# Side-chain swaps in a minibinder against a SnoaL-like protein

The target was a SnoaL-like domain-containing protein from Sphingomonadaceae.

Target sequence: MTPIEVALNYVAAFASGDADRVADCVTEDFRNNQMGALGSRFQGQALYRERLKGFLGRFAGLRYDVDAPFADGDRVALPYRMTATDEGRPIAIEGVMIVTVRGGHVAARDDYWDGLSYLQQMGMAPPPFDKQ

Starting binder sequence: MLKYLSVKAVIPYDLFFEAFSKLREYLDEKFDKGELSDYQFFPLSYEDGKIKVKFEFVVEKDIKEFVDAILEKFEGLEVEEVENLYN

Computed backbone of the complex, before any changes:
Amino acid sequence: MTPIEVALNYVAAFASGDADRVADCVTEDFRNNQMGALGSRFQGQALYRERLKGFLGRFAGLRYDVDAPFADGDRVALPYRMTATDEGRPIAIEGVMIVTVRGGHVAARDDYWDGLSYLQQMGMAPPPFDKQ
Amino acid sequence: MLKYLSVKAVIPYDLFFEAFSKLREYLDEKFDKGELSDYQFFPLSYEDGKIKVKFEFVVEKDIKEFVDAILEKFEGLEVEEVENLYN
């Protein structure tokens, strides 16, 4: 499979709601970086498998819609719109995921996403319009 | 030995993003050196111009030094709870 095909299979697996199907797409030394002010960072397929159980349970109906992905060698850019229900609230988050592929598996994920939009949709930020 | 640390804190919303950007530079340095295995951030609520947050960490070494560094670097942070969680 091409790096793009590997990356697309990985992000598509989230819609299964199955932590094992998602975790099986990554390497044992997988690195996960959520970029920006609401970010997080961890390493390891085993830890990822455990965190995915909570993540997929929390974000009901999660899916990624990818638009015009491209690759430079083993690095794949995935512009996306992520939709889910988070604690009863429908959310839609736009971002770009940079996925590094190695040996037919995802070795790293650097995910750049709109944290302000997430906070606003969850009622965790002030409305912005009065300040403009 | 791995230690699982949870910290709940409150900070003025206007200060949070700059402060967390600085804190993240520190966390990434520790992560790259193998002194921190994991960090996660959870927004919890927003009220009266303040955001409540939870940080979760897996640290390899001295929890105290790590907690002290967070409190020093994250200006305007008011810690509500610190919990050691065993894995």

Every structure and binding outcome described here was computed, not measured.

## 1. F31W

Benchmarked against the starting sequence, F31W ranked about equally for predicted binding. In the binder's first helix, F31 lay against target R41 and F42. Tryptophan kept both and reached target Q43, but binder D38 and F41 lost contact with target L47 and L38, respectively. The swap was not kept.

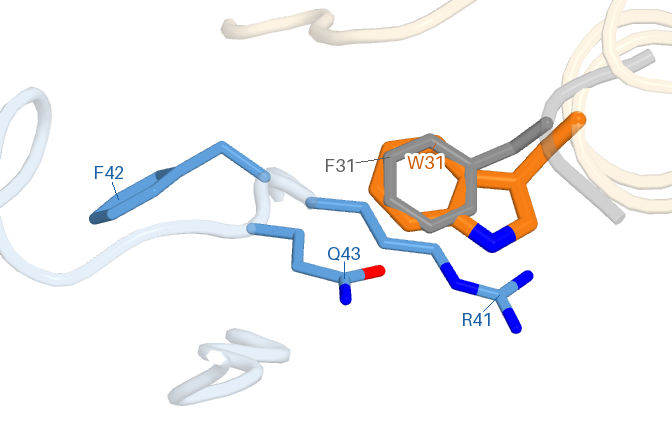
F31W, with the old side chain gray, the new one orange and target R41, F42 and Q43 blue. Dashes in these pictures mark polar contacts in a single prediction; a bond that most other predictions lack is treated as absent in the text.

## 2. R24S

Upon R24S, the complex was predicted to form less readily. Binder R24 had reached from the first helix to hydrogen-bond with the backbone of target Q34 and G36, while touching M35 and G39. Serine was probably too short to bridge that gap. The variant could not be placed reliably and was dropped.

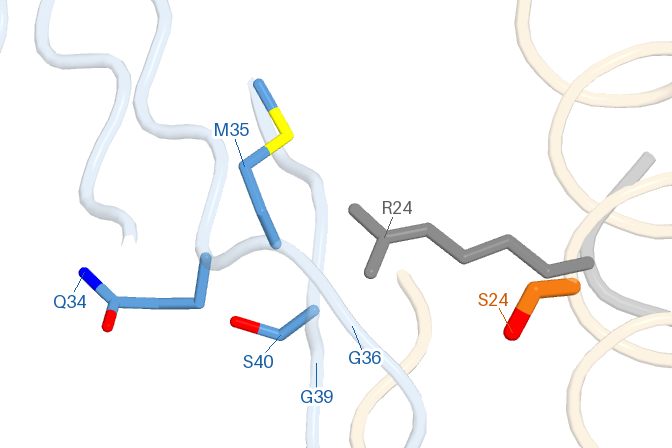
R24S beside target Q34, M35, G36 and G39.

## 3. F16W

Against the target, F16W made for an essentially unchanged binder in the prediction. The larger ring extended this helix position's contacts from target L38 to A37 and L119. Binder F41 gained a backbone hydrogen bond to target G39, while binder F20 lost target L38. The changes may have offset each other, and F16 stayed.

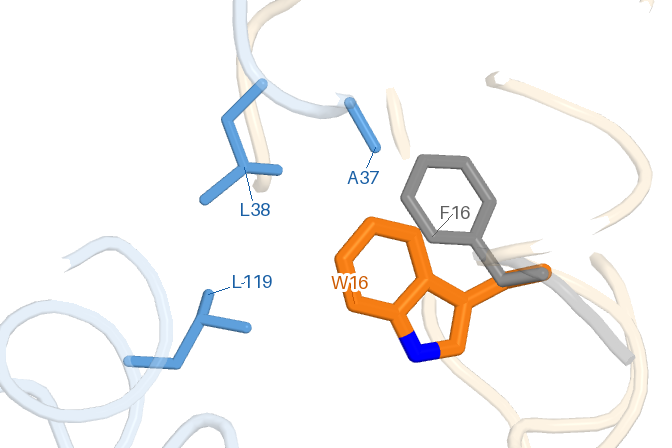
F16W with target A37, L38 and L119.

## 4. R24F

With R24F, binding was expected to be far poorer. Phenylalanine offered bulk but no side-chain donors for the backbone of target Q34 and G36, suggesting that size could not substitute for arginine's hydrogen bonds. No dependable bound arrangement emerged, and the parent sequence stood.

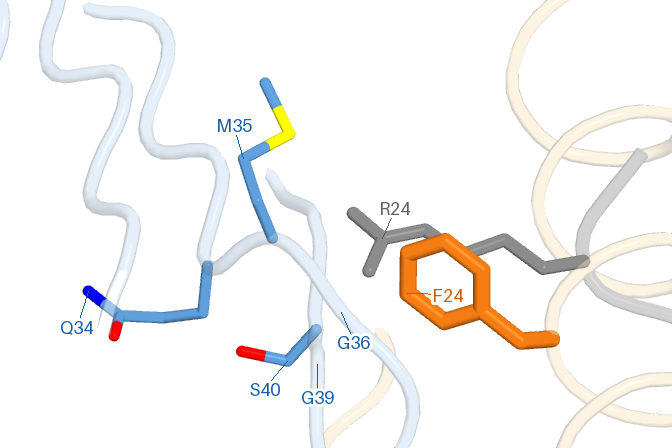
R24F near target Q34, M35, G36 and G39.

## 5. F20Y + F31H + P43A

Compared with the parent sequence, F20Y + F31H + P43A ranked far lower for predicted binding and was discarded. Binder F20 had covered target A37 and L38, F31 had met target R41 and F42, and P43 had nestled against target Y118, L119 and M124. Added polarity or lost bulk may have weakened these patches, but the modelled complex was too uncertain to tell.

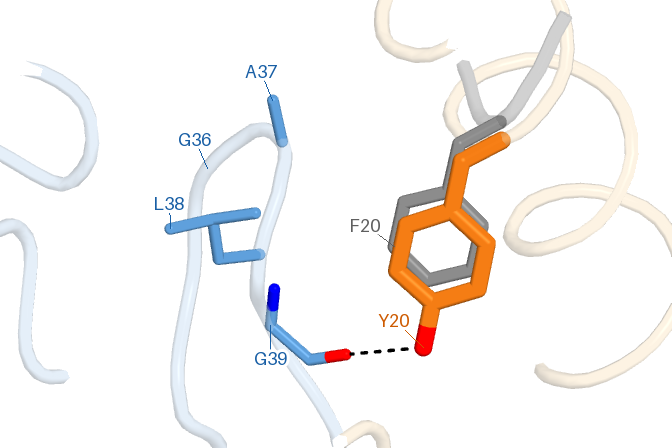
F20Y with target G36, A37, L38 and G39.

## 6. R24F + F31W + S45W

Upon R24F + F31W + S45W, the modelled complex formed far less readily. Binder S45 had only grazed target M124, and the new contacts could not be trusted. Alone, F31W had been neutral and R24F very damaging, so losing arginine was a plausible explanation. None of the swaps was kept.

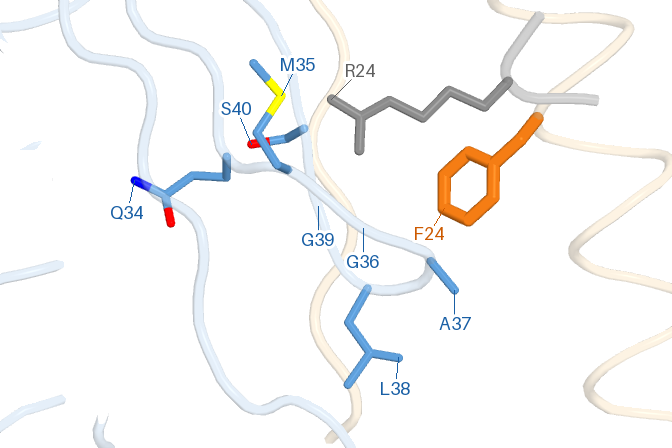
R24F alongside the target segment from Q34 to S40.

## 7. F41I

F41I made for a better predicted binder and entered the parent sequence. On the binder's second strand, F41 had rested against target L38. I41 formed a backbone hydrogen bond with target G39, and binder P43 now reached target L38. The smaller, β-branched side chain may have helped the strand settle, although the same bond had appeared with F16W without benefit.

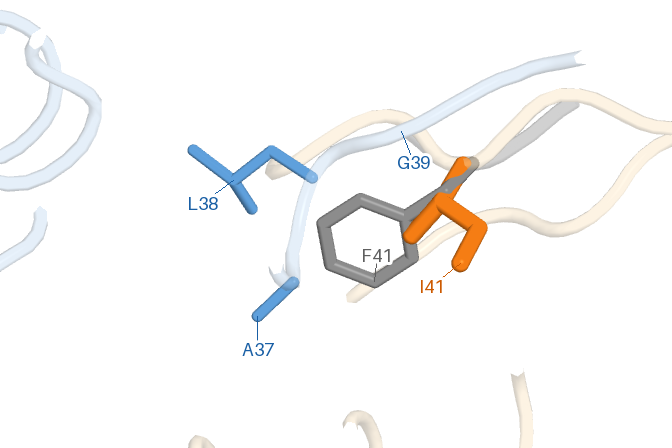
F41I beside target A37, L38 and G39.

## 8. Y4F

With Y4F, binding was expected to be comparable. Neither ring at this position on the binder's first strand made lasting contact with the target, so the hydroxyl apparently had little to contribute. Y4 stayed.

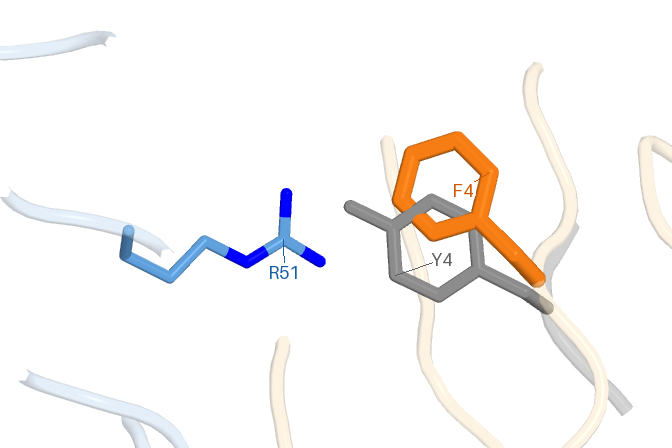
Y4F shown with target R51.

## 9. Y39F

Benchmarked against the parent sequence, Y39F ranked higher for predicted binding and was carried forward. Both residues lay along target S40 and R41 and joined the binder's second strand to R41 through a backbone hydrogen bond. These unchanged contacts did not explain the gain.

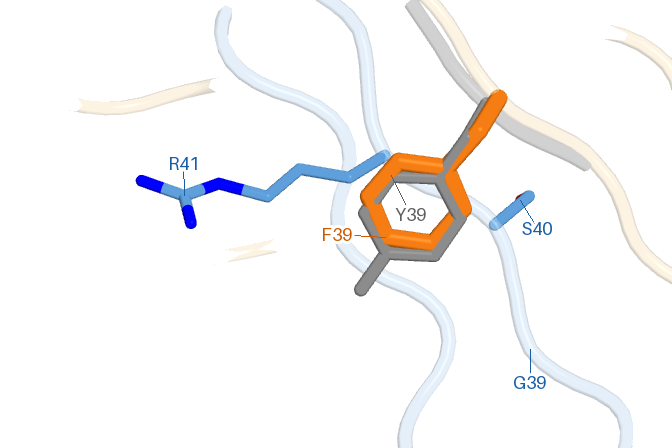
Y39F with target G39, S40 and R41.

## 10. D38G + Q40E + E56L

Upon D38G + Q40E + E56L, the complex was predicted to form more readily, and all three swaps were adopted. The salt bridge to target R51 passed from binder D38 to E40, which still touched target S40, while G38 only brushed target R41 and F42. On the third strand, L56 met target R51, where E56 had lacked a steady partner. Binder Y4 also gained target L47, and binder I51 lost target L119. A better-placed charge with a nonpolar neighbour may have suited R51, but no swap was tested alone.

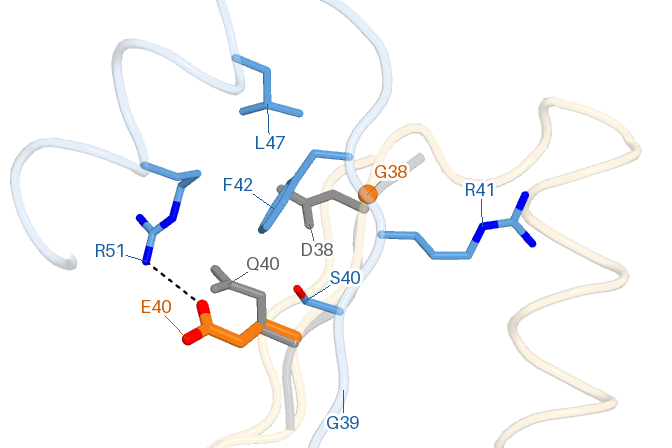
Q40E and D38G among target S40, R41, F42, L47 and R51.

## 11. E40D

Against the target, E40D made for a binder of much the same predicted strength. Aspartate preserved the contact with target S40 and the salt bridge to R51, suggesting that charge mattered more here than length. The parent sequence kept E40.

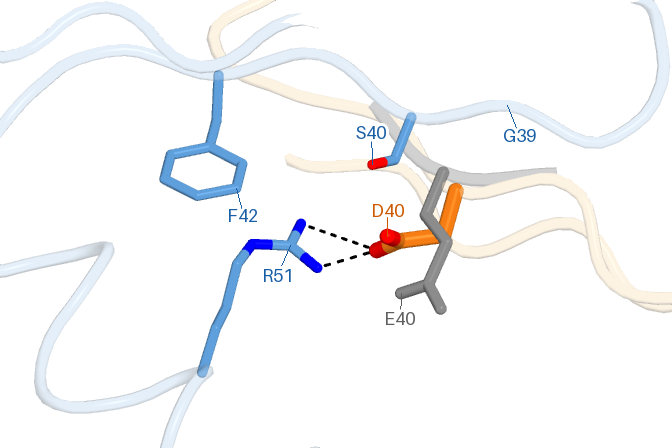
E40D with target S40, F42 and R51.

## 12. V58K

With V58K, predicted binding was comparable. Lysine touched target L47 as valine had, presumably through its hydrocarbon stem. Binder I41 lost its backbone bond to target G39, but binder K54 also moved clear of the like-charged target R51, possibly in compensation. V58 was retained.

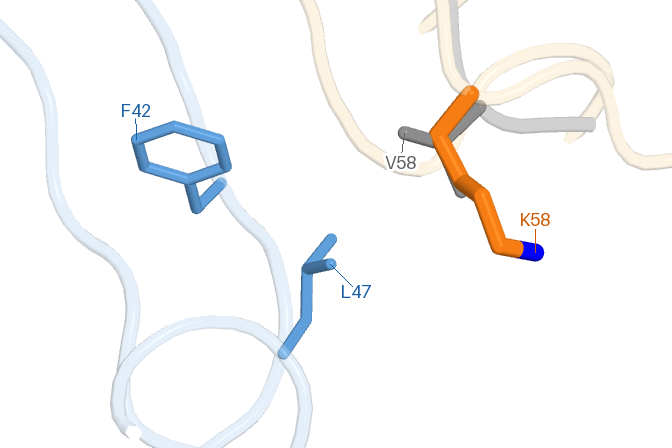
V58K near target F42 and L47.

## 13. R24M + E40Y + N87H

Set against the parent sequence, R24M + E40Y + N87H ranked far lower for predicted binding and was rejected. Methionine could not reproduce binder R24's hydrogen bonds, which by now included target N33, and tyrosine lacked E40's charge for target R51. The binder's terminal N87 had made no stable contact. Either polar loss could have mattered, but the variant's position on the target was unresolved.

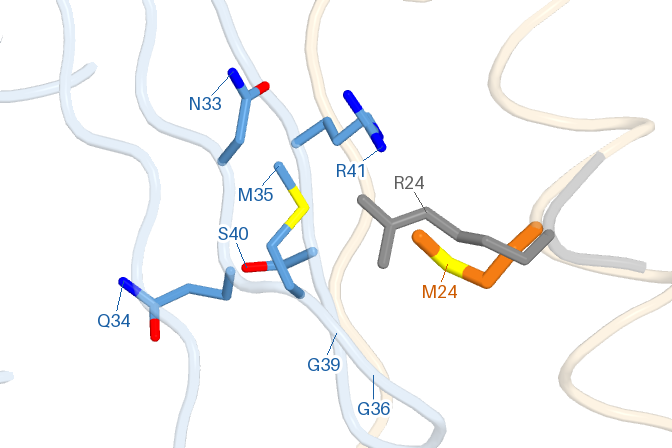
R24M beside target N33, Q34, G36 and R41.

## 14. Y4R + F31Y + L44F

Upon Y4R + F31Y + L44F, the modelled complex formed less readily. Binder position 4 traded contact with target L47 for a salt bridge to E50. Y31 held target R41 and F42 but lost Q43, and F44, like leucine before it, only skimmed the target around M124. Elsewhere, binder Y13 left target A125 and P126, and binder F16 left target L38. Lost packing may have outweighed the new contacts, and the swaps were dropped.

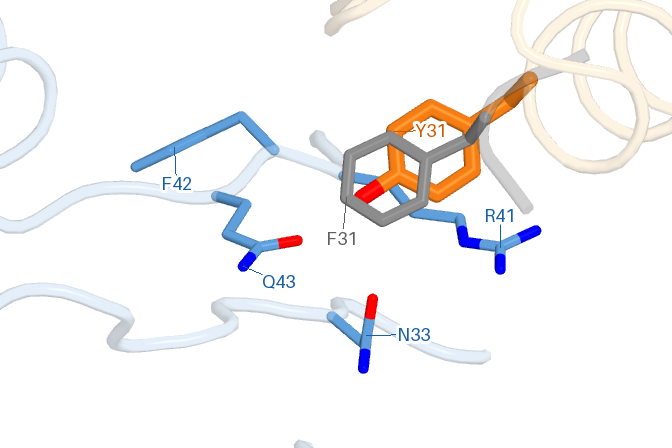
F31Y with target N33, R41, F42 and Q43.

## 15. R24L

R24L made for a far worse predicted binder and was not kept. Leucine removed a positive charge near target R41, but gave up the hydrogen bonds to target N33, Q34 and G36 and scarcely reached G36 at all. Binder D32 also lost its salt bridge to target R41. Arginine's bonds appeared to be worth more than any repulsion it caused.

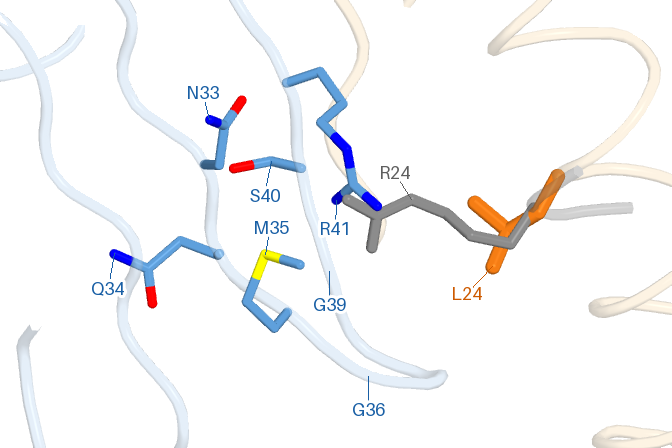
R24L near target N33, Q34, G36 and R41.

## 16. Y13I + F17I + F31W

With Y13I + F17I + F31W, binding was expected to be far poorer. Binder Y13 had covered target A125 and P126, and F17 target A37 and L119, whereas neither isoleucine held a contact. W31 added target R31 to that position's partners. Since F31W had been neutral in an earlier parent sequence, losing the two rings was the likelier cause. The variant was set aside.

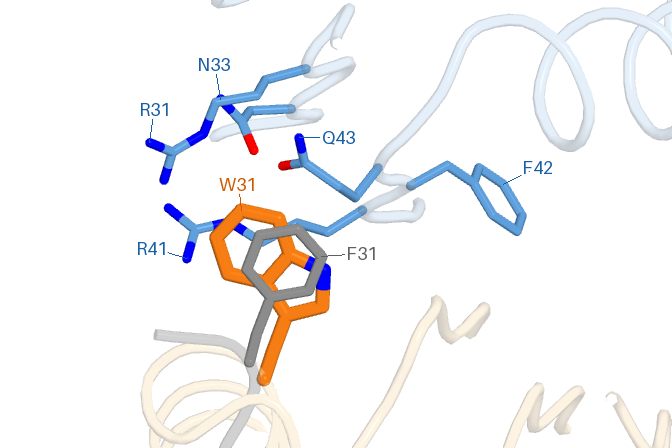
F31W among target R31, R41, F42 and Q43.

## 17. Y13T + R24Y + S37Y

Relative to the parent sequence, Y13T + R24Y + S37Y ranked far lower for predicted binding and was discarded. T13 lost target A125 and P126, and Y24 made only a glancing contact with target R41. Y37 kept serine's backbone bond to target Q43. Binder F16 and F17 also lost their packing, suggesting that this part of the helix had loosened from the target.

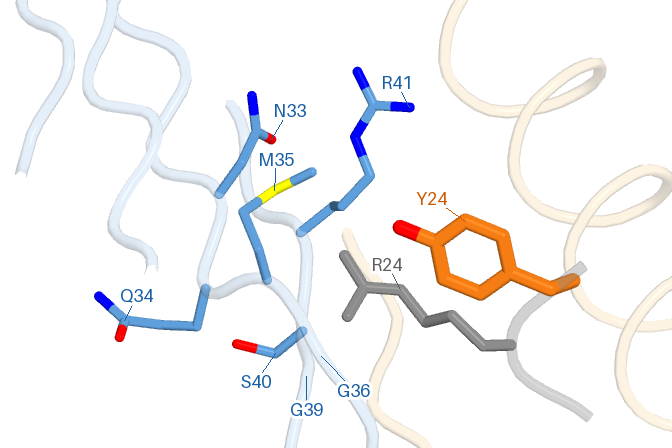
R24Y with target N33, Q34, G36 and R41.

## 18. F16M + S21T + F42R

Upon F16M + S21T + F42R, the complex was predicted to form more readily, and the swaps were kept. M16 maintained contact with target L38, and T21 came lightly against target A37. Binder R42 lay along target R58, as phenylalanine had, and added a salt bridge to target E87 that may have outweighed the repulsion between arginines. Binder F20 regained target L38, while binder F17 lost target A37 and L119. No single swap could be credited.

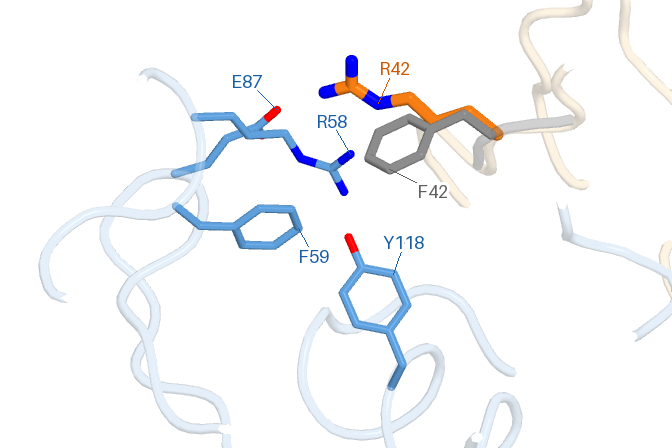
F42R among target R58, F59, E87 and Y118.

## The final design and the target's preferences

Variant 18 was the best design, with far better predicted binding than the start. It carried F16M + S21T + D38G + Y39F + Q40E + F41I + F42R + E56L.

Final binder sequence: MLKYLSVKAVIPYDLMFEAFTKLREYLDEKFDKGELSGFEIRPLSYEDGKIKVKFLFVVEKDIKEFVDAILEKFEGLEVEEVENLYN

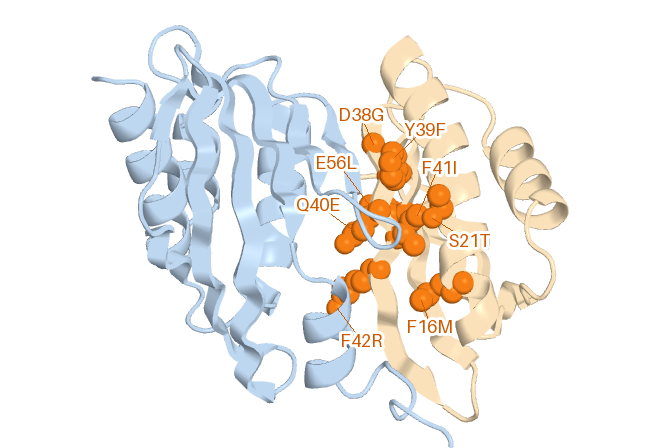
The final complex, with the target pale blue, the binder pale orange and side chains that differ from the start as orange spheres.

Above all, the predictions favored arginine at binder position 24, hydrogen-bonded to target N33 and the backbone of Q34 and G36. On the same helix, acidic D28 and D32 paired with target R41, and aromatic F31 covered target R41 to Q43. Nonpolar M16 and F20 met target L38, while the ring of Y13 met target A125 and P126.

The binder's second strand made backbone bonds from positions 37, 39 and 41 to target Q43, R41 and G39. Here the predictions favored phenylalanine at 39 and isoleucine at 41, and accepted either acid at 40 opposite target R51. Arginine at 42, facing target E87, was supported only in combination, as were binder G38 and L56. Binder P43 and Y46 supplied nonpolar surface around target M124.

The changes to avoid were replacing binder R24, which lowered predicted binding in every variant tried, and, less certainly, trading the rings at binder positions 13 and 17 for smaller side chains.